User: The target is a bacterial OmpA-like domain-containing protein: MRWFSKTDLGSTFAKDCHVLLYGVFFDFNKATLKPESDSVLDKVAAMLKTDASIKAEVEGHTDNVGGDDYNLKLSDTRAASVRNWLVQHGIDAARLTSKGYGKSRPVADNGTDAGRARNRRVKLAKLSCKP

The starting antibody Fv, numbered sequentially along each chain, is: VH: EVQLVESGGGLVKPGGSLKLSCAASGFTLNTYFMSWVRQTPEKRLEWVAMIFHFGSSKYYPDSVKGRFTISRDNAKNTLYLQMSSLRSEDTAMYYCARSTVEIPFDYWGQGTLVTVSS VL: DIQMTQSPASQSASLGESVTITCLASQTVDSMLAWYQQKPGKSPQLLIYAASKLADGVPSRFSGSGSGTKFSFKISSLQAEDFVSYYCQQDYSFPYTFGGGTKLEIK

Model: All structures and binding effects here are computed, not measured.

User: Heavy-chain H:F52, in CDR-H2, rests against target L72, K73 and D76. Is H:F52Y worth synthesizing for tighter binding?

Model: No, it is predicted to bind far worse. Tyrosine keeps those contacts, while light-chain L:M32 loses target Y70. The added hydroxyl may be costly to bury.

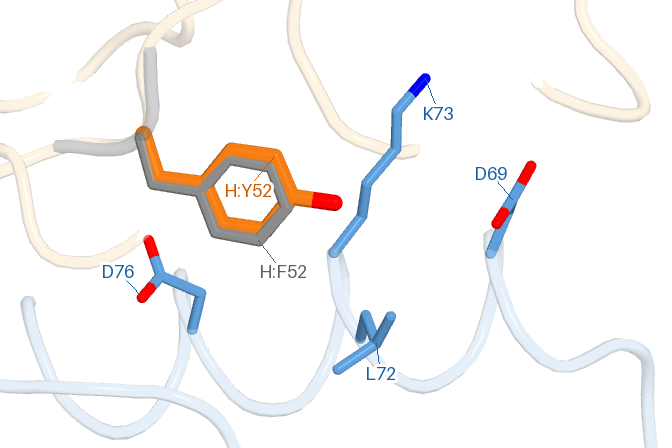
H:F52Y beside target D69, L72, K73 and D76, with the old side chain gray, the new one orange and the target blue. Only one of the repeated predictions is pictured each time, with dashes for its possible hydrogen bonds; some don't hold up in repeat predictions, and the text doesn't count them.

User: H:S57, in CDR-H2, grazes target K99. In which direction does H:S57R push binding?

Model: Nowhere; predicted binding stays put. Arginine reaches target L72 and hydrogen-bonds to the G100 backbone, but its positive charge near K99 may cancel the gain.

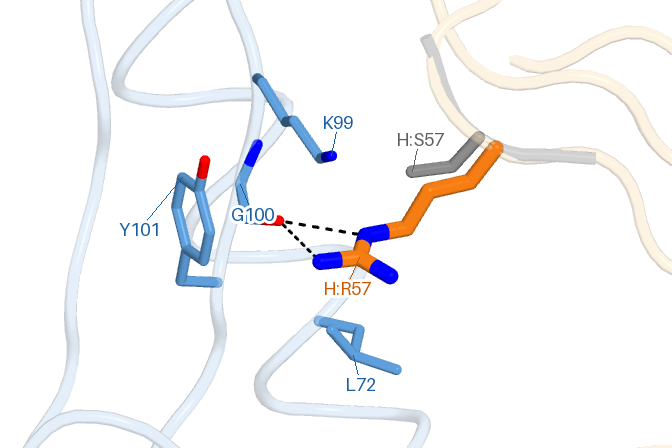
H:S57R near target L72, K99, G100 and Y101.

User: H:Y59 only brushes target L72. True or false: the H:Y59T variant binds less tightly than the running best.

Model: False; it is predicted to bind more tightly and becomes the running best. Threonine makes no lasting target contact, but L:F94 now meets target K73. Removing the bulky ring may let neighboring loops settle.

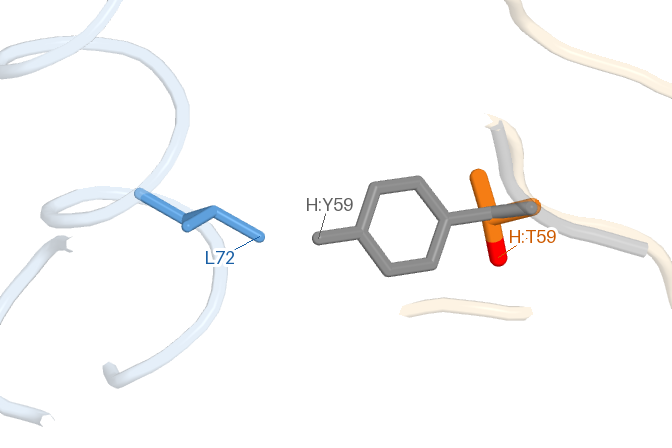
H:Y59T near target L72.

User: H:F33, in CDR-H1, leans on target K73. Is H:F33L worth making?

Model: Probably not; predicted binding looks unchanged. Leucine still meets K73, H:V101 gains target T77, and L:F94 loses K73. A nonpolar side chain seems sufficient without the ring.

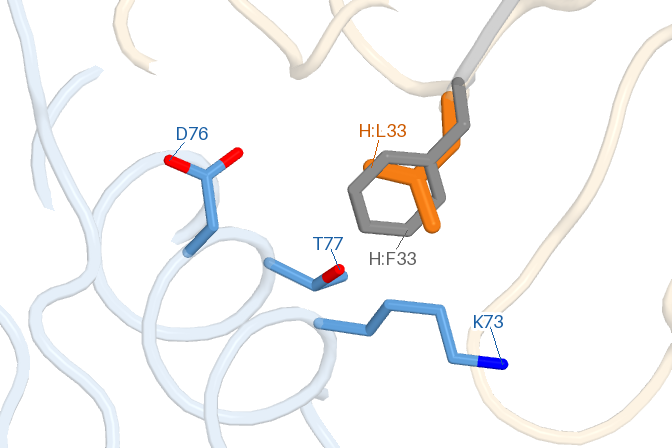
H:F33L near target K73, D76 and T77.

User: H:F54 covers target A80 and R83. L:F94, in CDR-L3, touches target D69 and K73, with a backbone hydrogen bond to D69. Which way does H:F54L+L:F94Y push binding?

Model: Sharply downward in the prediction. No reliable pose emerges, and neither swap can be singled out.

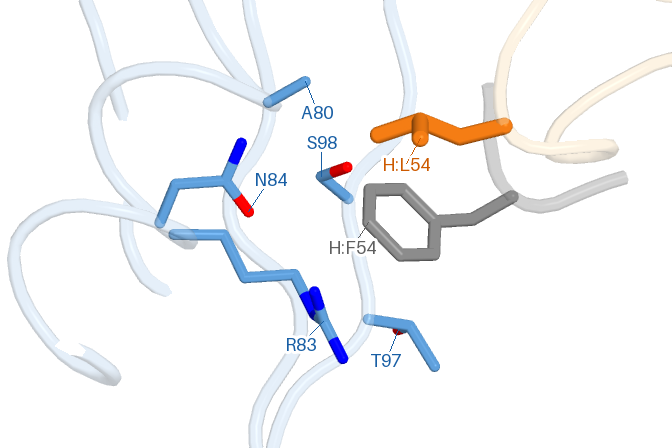
H:F54L near target A80, R83, N84, T97 and S98.

User: H:V101, in CDR-H3, nestles against target Y70, K73 and L74. True or false: H:V101D weakens binding.

Model: True, it is predicted to bind less tightly. Aspartate touches K73 and T77 but leaves Y70 and L74. H:H53 trades its hydrogen bond to target T77 for one to D76, and L:F94 loses K73. This greasy patch probably disfavors a charge, despite the nearby lysine.

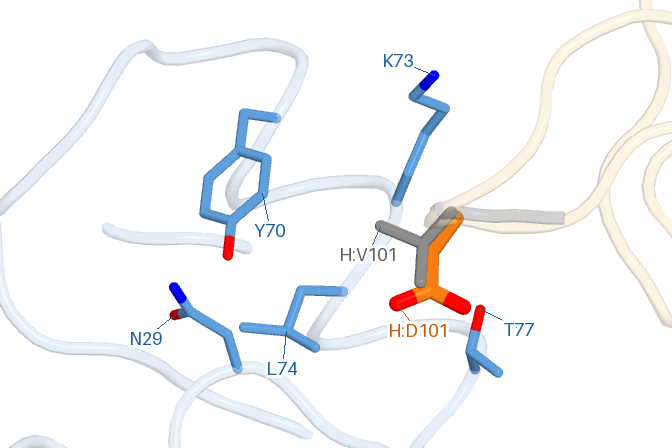
H:V101D near target N29, Y70, K73, L74 and T77.

User: H:S57 now has no stable contact, and H:V101 sits on that same patch. Is H:S57R+H:V101I worth synthesizing?

Model: Probably not; computed binding is about level. Isoleucine keeps valine's contacts. Arginine touches target L72 and K99 and bonds to the G100 backbone, again with like charges close. H:N30 loses its hydrogen bond to target N84, and L:F94 loses K73. Both swaps seem merely tolerated.

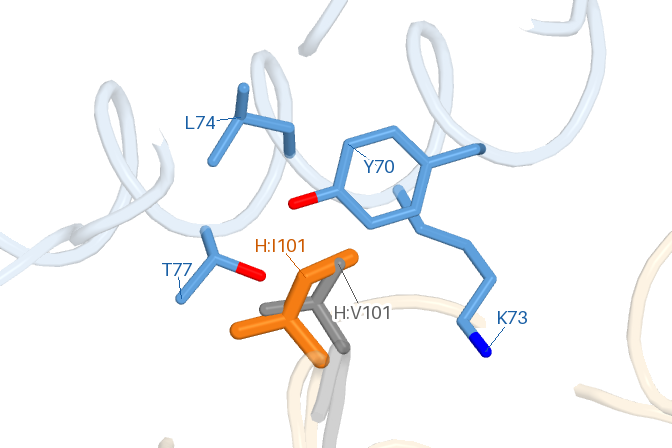
H:V101I near target Y70, K73, L74 and T77.

User: L:F94 lies against target D69 and K73. Where does L:F94H take binding?

Model: Downward, by prediction. Histidine only skims D69, losing the backbone hydrogen bond and the K73 contact. L:Y96 now touches and hydrogen-bonds to D69, apparently without compensating.

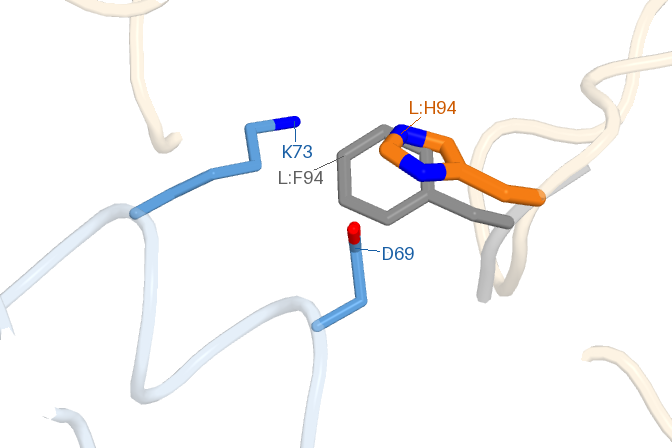
L:F94H near target D69 and K73.

User: H:F54 covers target A80 and R83, and L:Y96 hydrogen-bonds to target K73. True or false: H:F54K+L:Y96F binds less tightly than the running best.

Model: True, and by a wide predicted margin, with no dependable pose. Lysine could repel R83, and phenylalanine lacks the bonding hydroxyl; either or both may matter.

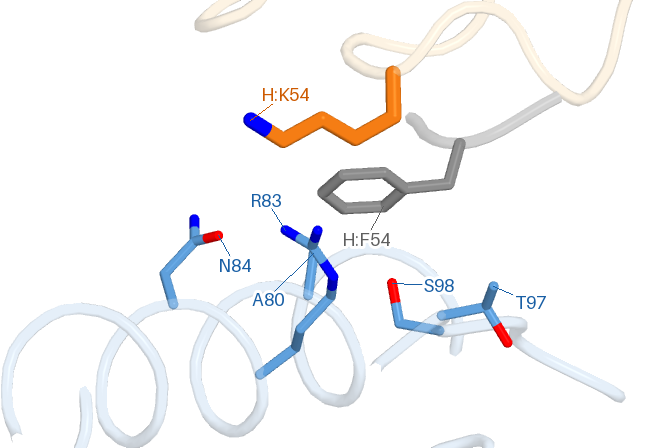
H:F54K near target A80, R83, N84, T97 and S98.

User: Is H:F54M, replacing that ring over target A80 and R83, worth making?

Model: Probably not; expected binding is similar. Methionine keeps R83 and exchanges A80 for target S98, while H:N30 loses its bond to N84. A long, flexible nonpolar chain can apparently stand in for the ring.

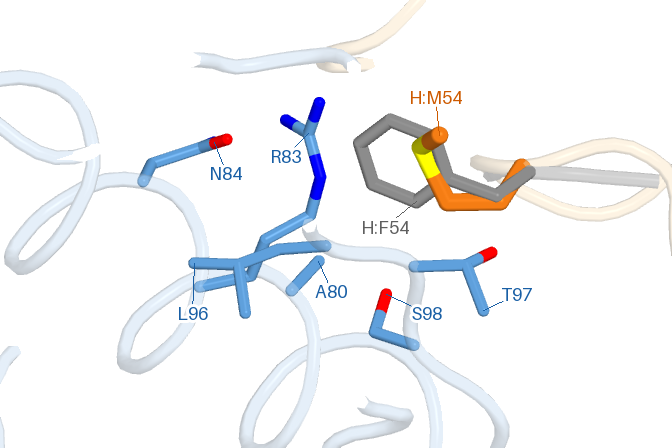
H:F54M near target A80, R83, N84, L96, T97 and S98.

User: H:N30 hydrogen-bonds to target N84, and H:F33 leans on target K73. Which way does H:N30W+H:F33P move binding?

Model: Far downward in the model, and the pose shifts. Tryptophan touches N84 without the hydrogen bond, proline makes no lasting contact, and H:V101 loses K73. Added bulk or a proline-distorted CDR-H1 could be responsible.

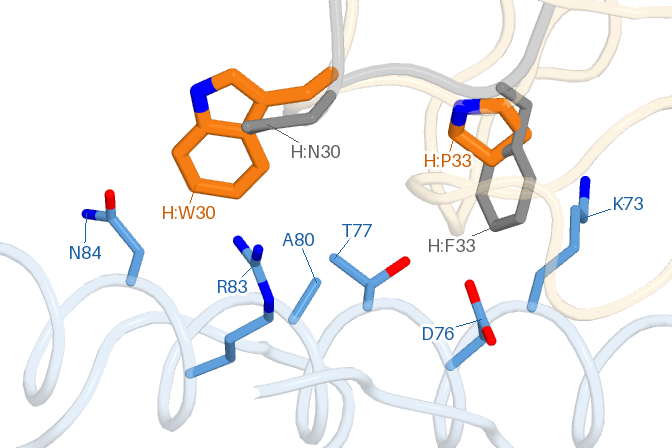
H:F33P and H:N30W near target K73, D76, T77, A80, R83 and N84.

User: H:F52 still rests on target L72, K73 and D76. True or false: with H:Y59T in place, H:F52Y weakens binding.

Model: True; it is again predicted to bind far less tightly. Tyrosine retains those contacts, and L:F94 loses K73. The contacts hardly explain such a drop, but the repeat suggests that the hydroxyl fits poorly.

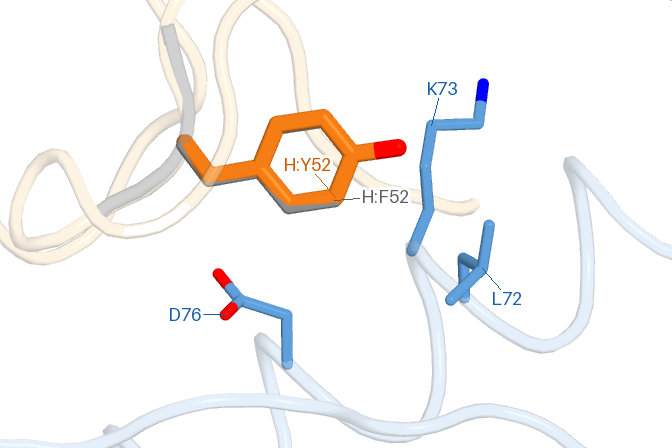
H:F52Y beside target L72, K73 and D76.

User: H:F33 meets target K73, and H:S56 meets target K99. Is H:F33Y+H:S56G worth synthesizing?

Model: No, it is expected to bind far worse, and its placement is uncertain. The hydroxyl might crowd the interface, or glycine might loosen CDR-H2.

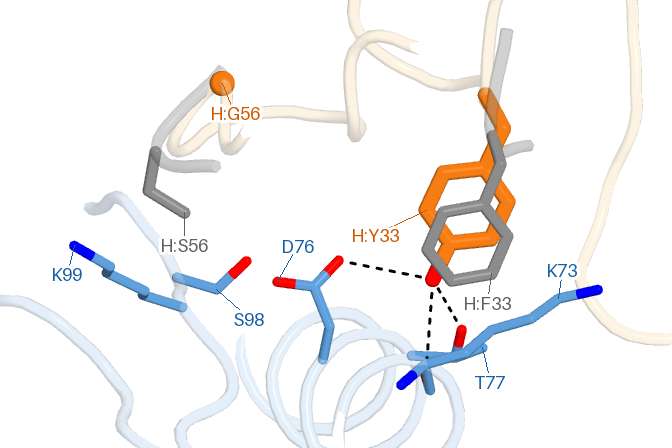
H:F33Y and H:S56G near target K73, D76, T77, S98 and K99.

User: H:F33 contacts target K73, while L:Y92 lightly touches target G67, D69 and Y70. In which direction does H:F33R+L:Y92L push binding?

Model: Steeply downward, as computed, with no trustworthy pose. Arginine could repel K73, though the light-chain swap may contribute too.

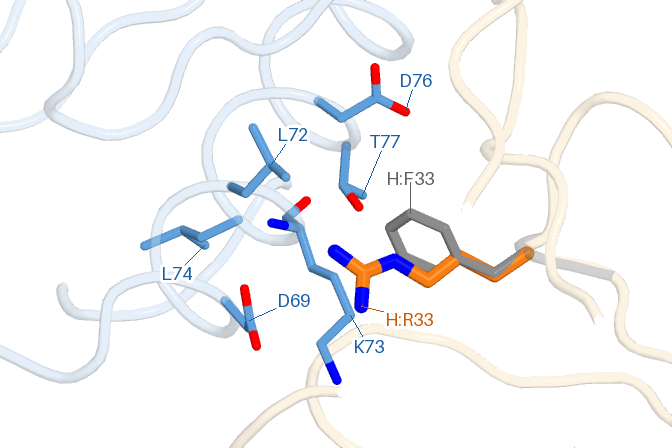
H:F33R, with the variant overlaid on the earlier design's pose, near target D69, L72, K73, L74, D76 and T77.

User: H:F52 sits on target L72, K73 and D76, and L:F94 on D69 and K73. True or false: H:F52R+L:F94N binds less tightly than the running best.

Model: True; predicted binding is much weaker, and the pose is unresolved. Both swaps put polar groups where nonpolar rings met K73, which may be costly, but their effects cannot be separated.

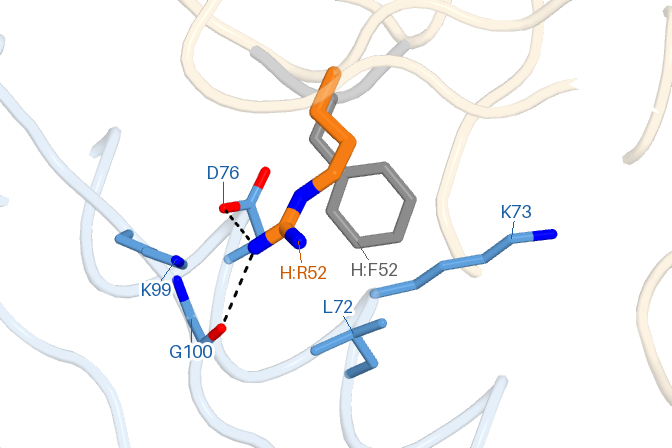
H:F52R near target L72, K73, D76, K99 and G100.

User: H:T31, in CDR-H1, grazes target N84, and L:F94 holds target D69 and K73. Is H:T31Q+L:F94T worth making?

Model: Yes, likely worth it; predicted binding improves, making this the running best. Glutamine still grazes N84, threonine only skims D69, and L:Y96 now touches and hydrogen-bonds to D69. L:F94H makes much the same exchange yet fares worse, so these contacts do not explain the gain, and neither swap earns sole credit.

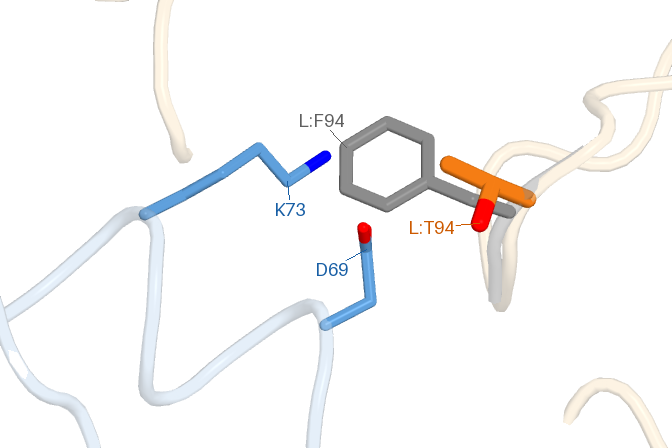
L:F94T near target D69 and K73.

User: Which design is best overall?

Model: The one carrying H:T31Q+H:Y59T+L:F94T, which has a confidently modelled interface and is predicted to bind far better than the start: VH: EVQLVESGGGLVKPGGSLKLSCAASGFTLNQYFMSWVRQTPEKRLEWVAMIFHFGSSKTYPDSVKGRFTISRDNAKNTLYLQMSSLRSEDTAMYYCARSTVEIPFDYWGQGTLVTVSS VL: DIQMTQSPASQSASLGESVTITCLASQTVDSMLAWYQQKPGKSPQLLIYAASKLADGVPSRFSGSGSGTKFSFKISSLQAEDFVSYYCQQDYSTPYTFGGGTKLEIK

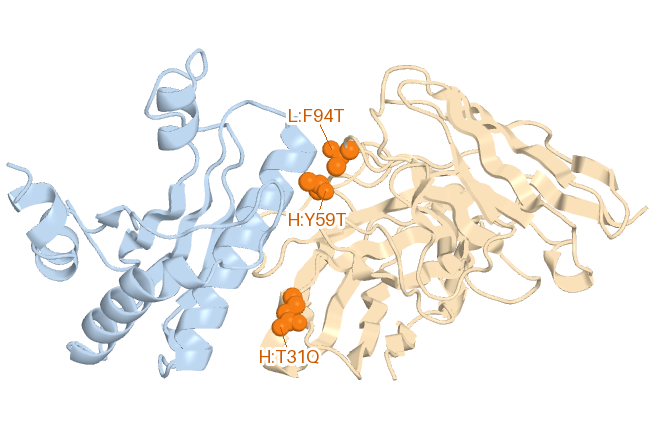
The final complex, with the target pale blue, the binder pale orange and the side chains that differ from the start as orange spheres.

User: What does this target want from a binder?

Model: The predictions favor nonpolar cover along the target's helical stretch from D69 to N84, especially around K73. That means phenylalanine at H:52, phenylalanine or leucine at H:33, phenylalanine or methionine at H:54, and valine or probably isoleucine at H:101.

Hydrogen bonds complete the modelled interface: H:H53 to target D76 and T77, H:S56 to D76, H:N30 to N84, and L:Y96 to D69 and K73. Threonine is favored over tyrosine at H:59, and threonine at L:94 does well alongside glutamine at H:31.

The predictions argue against tyrosine at H:52, aspartate at H:101 and histidine at L:94. Positive charges near target K73 or R83 also look risky, though that evidence comes only from paired swaps.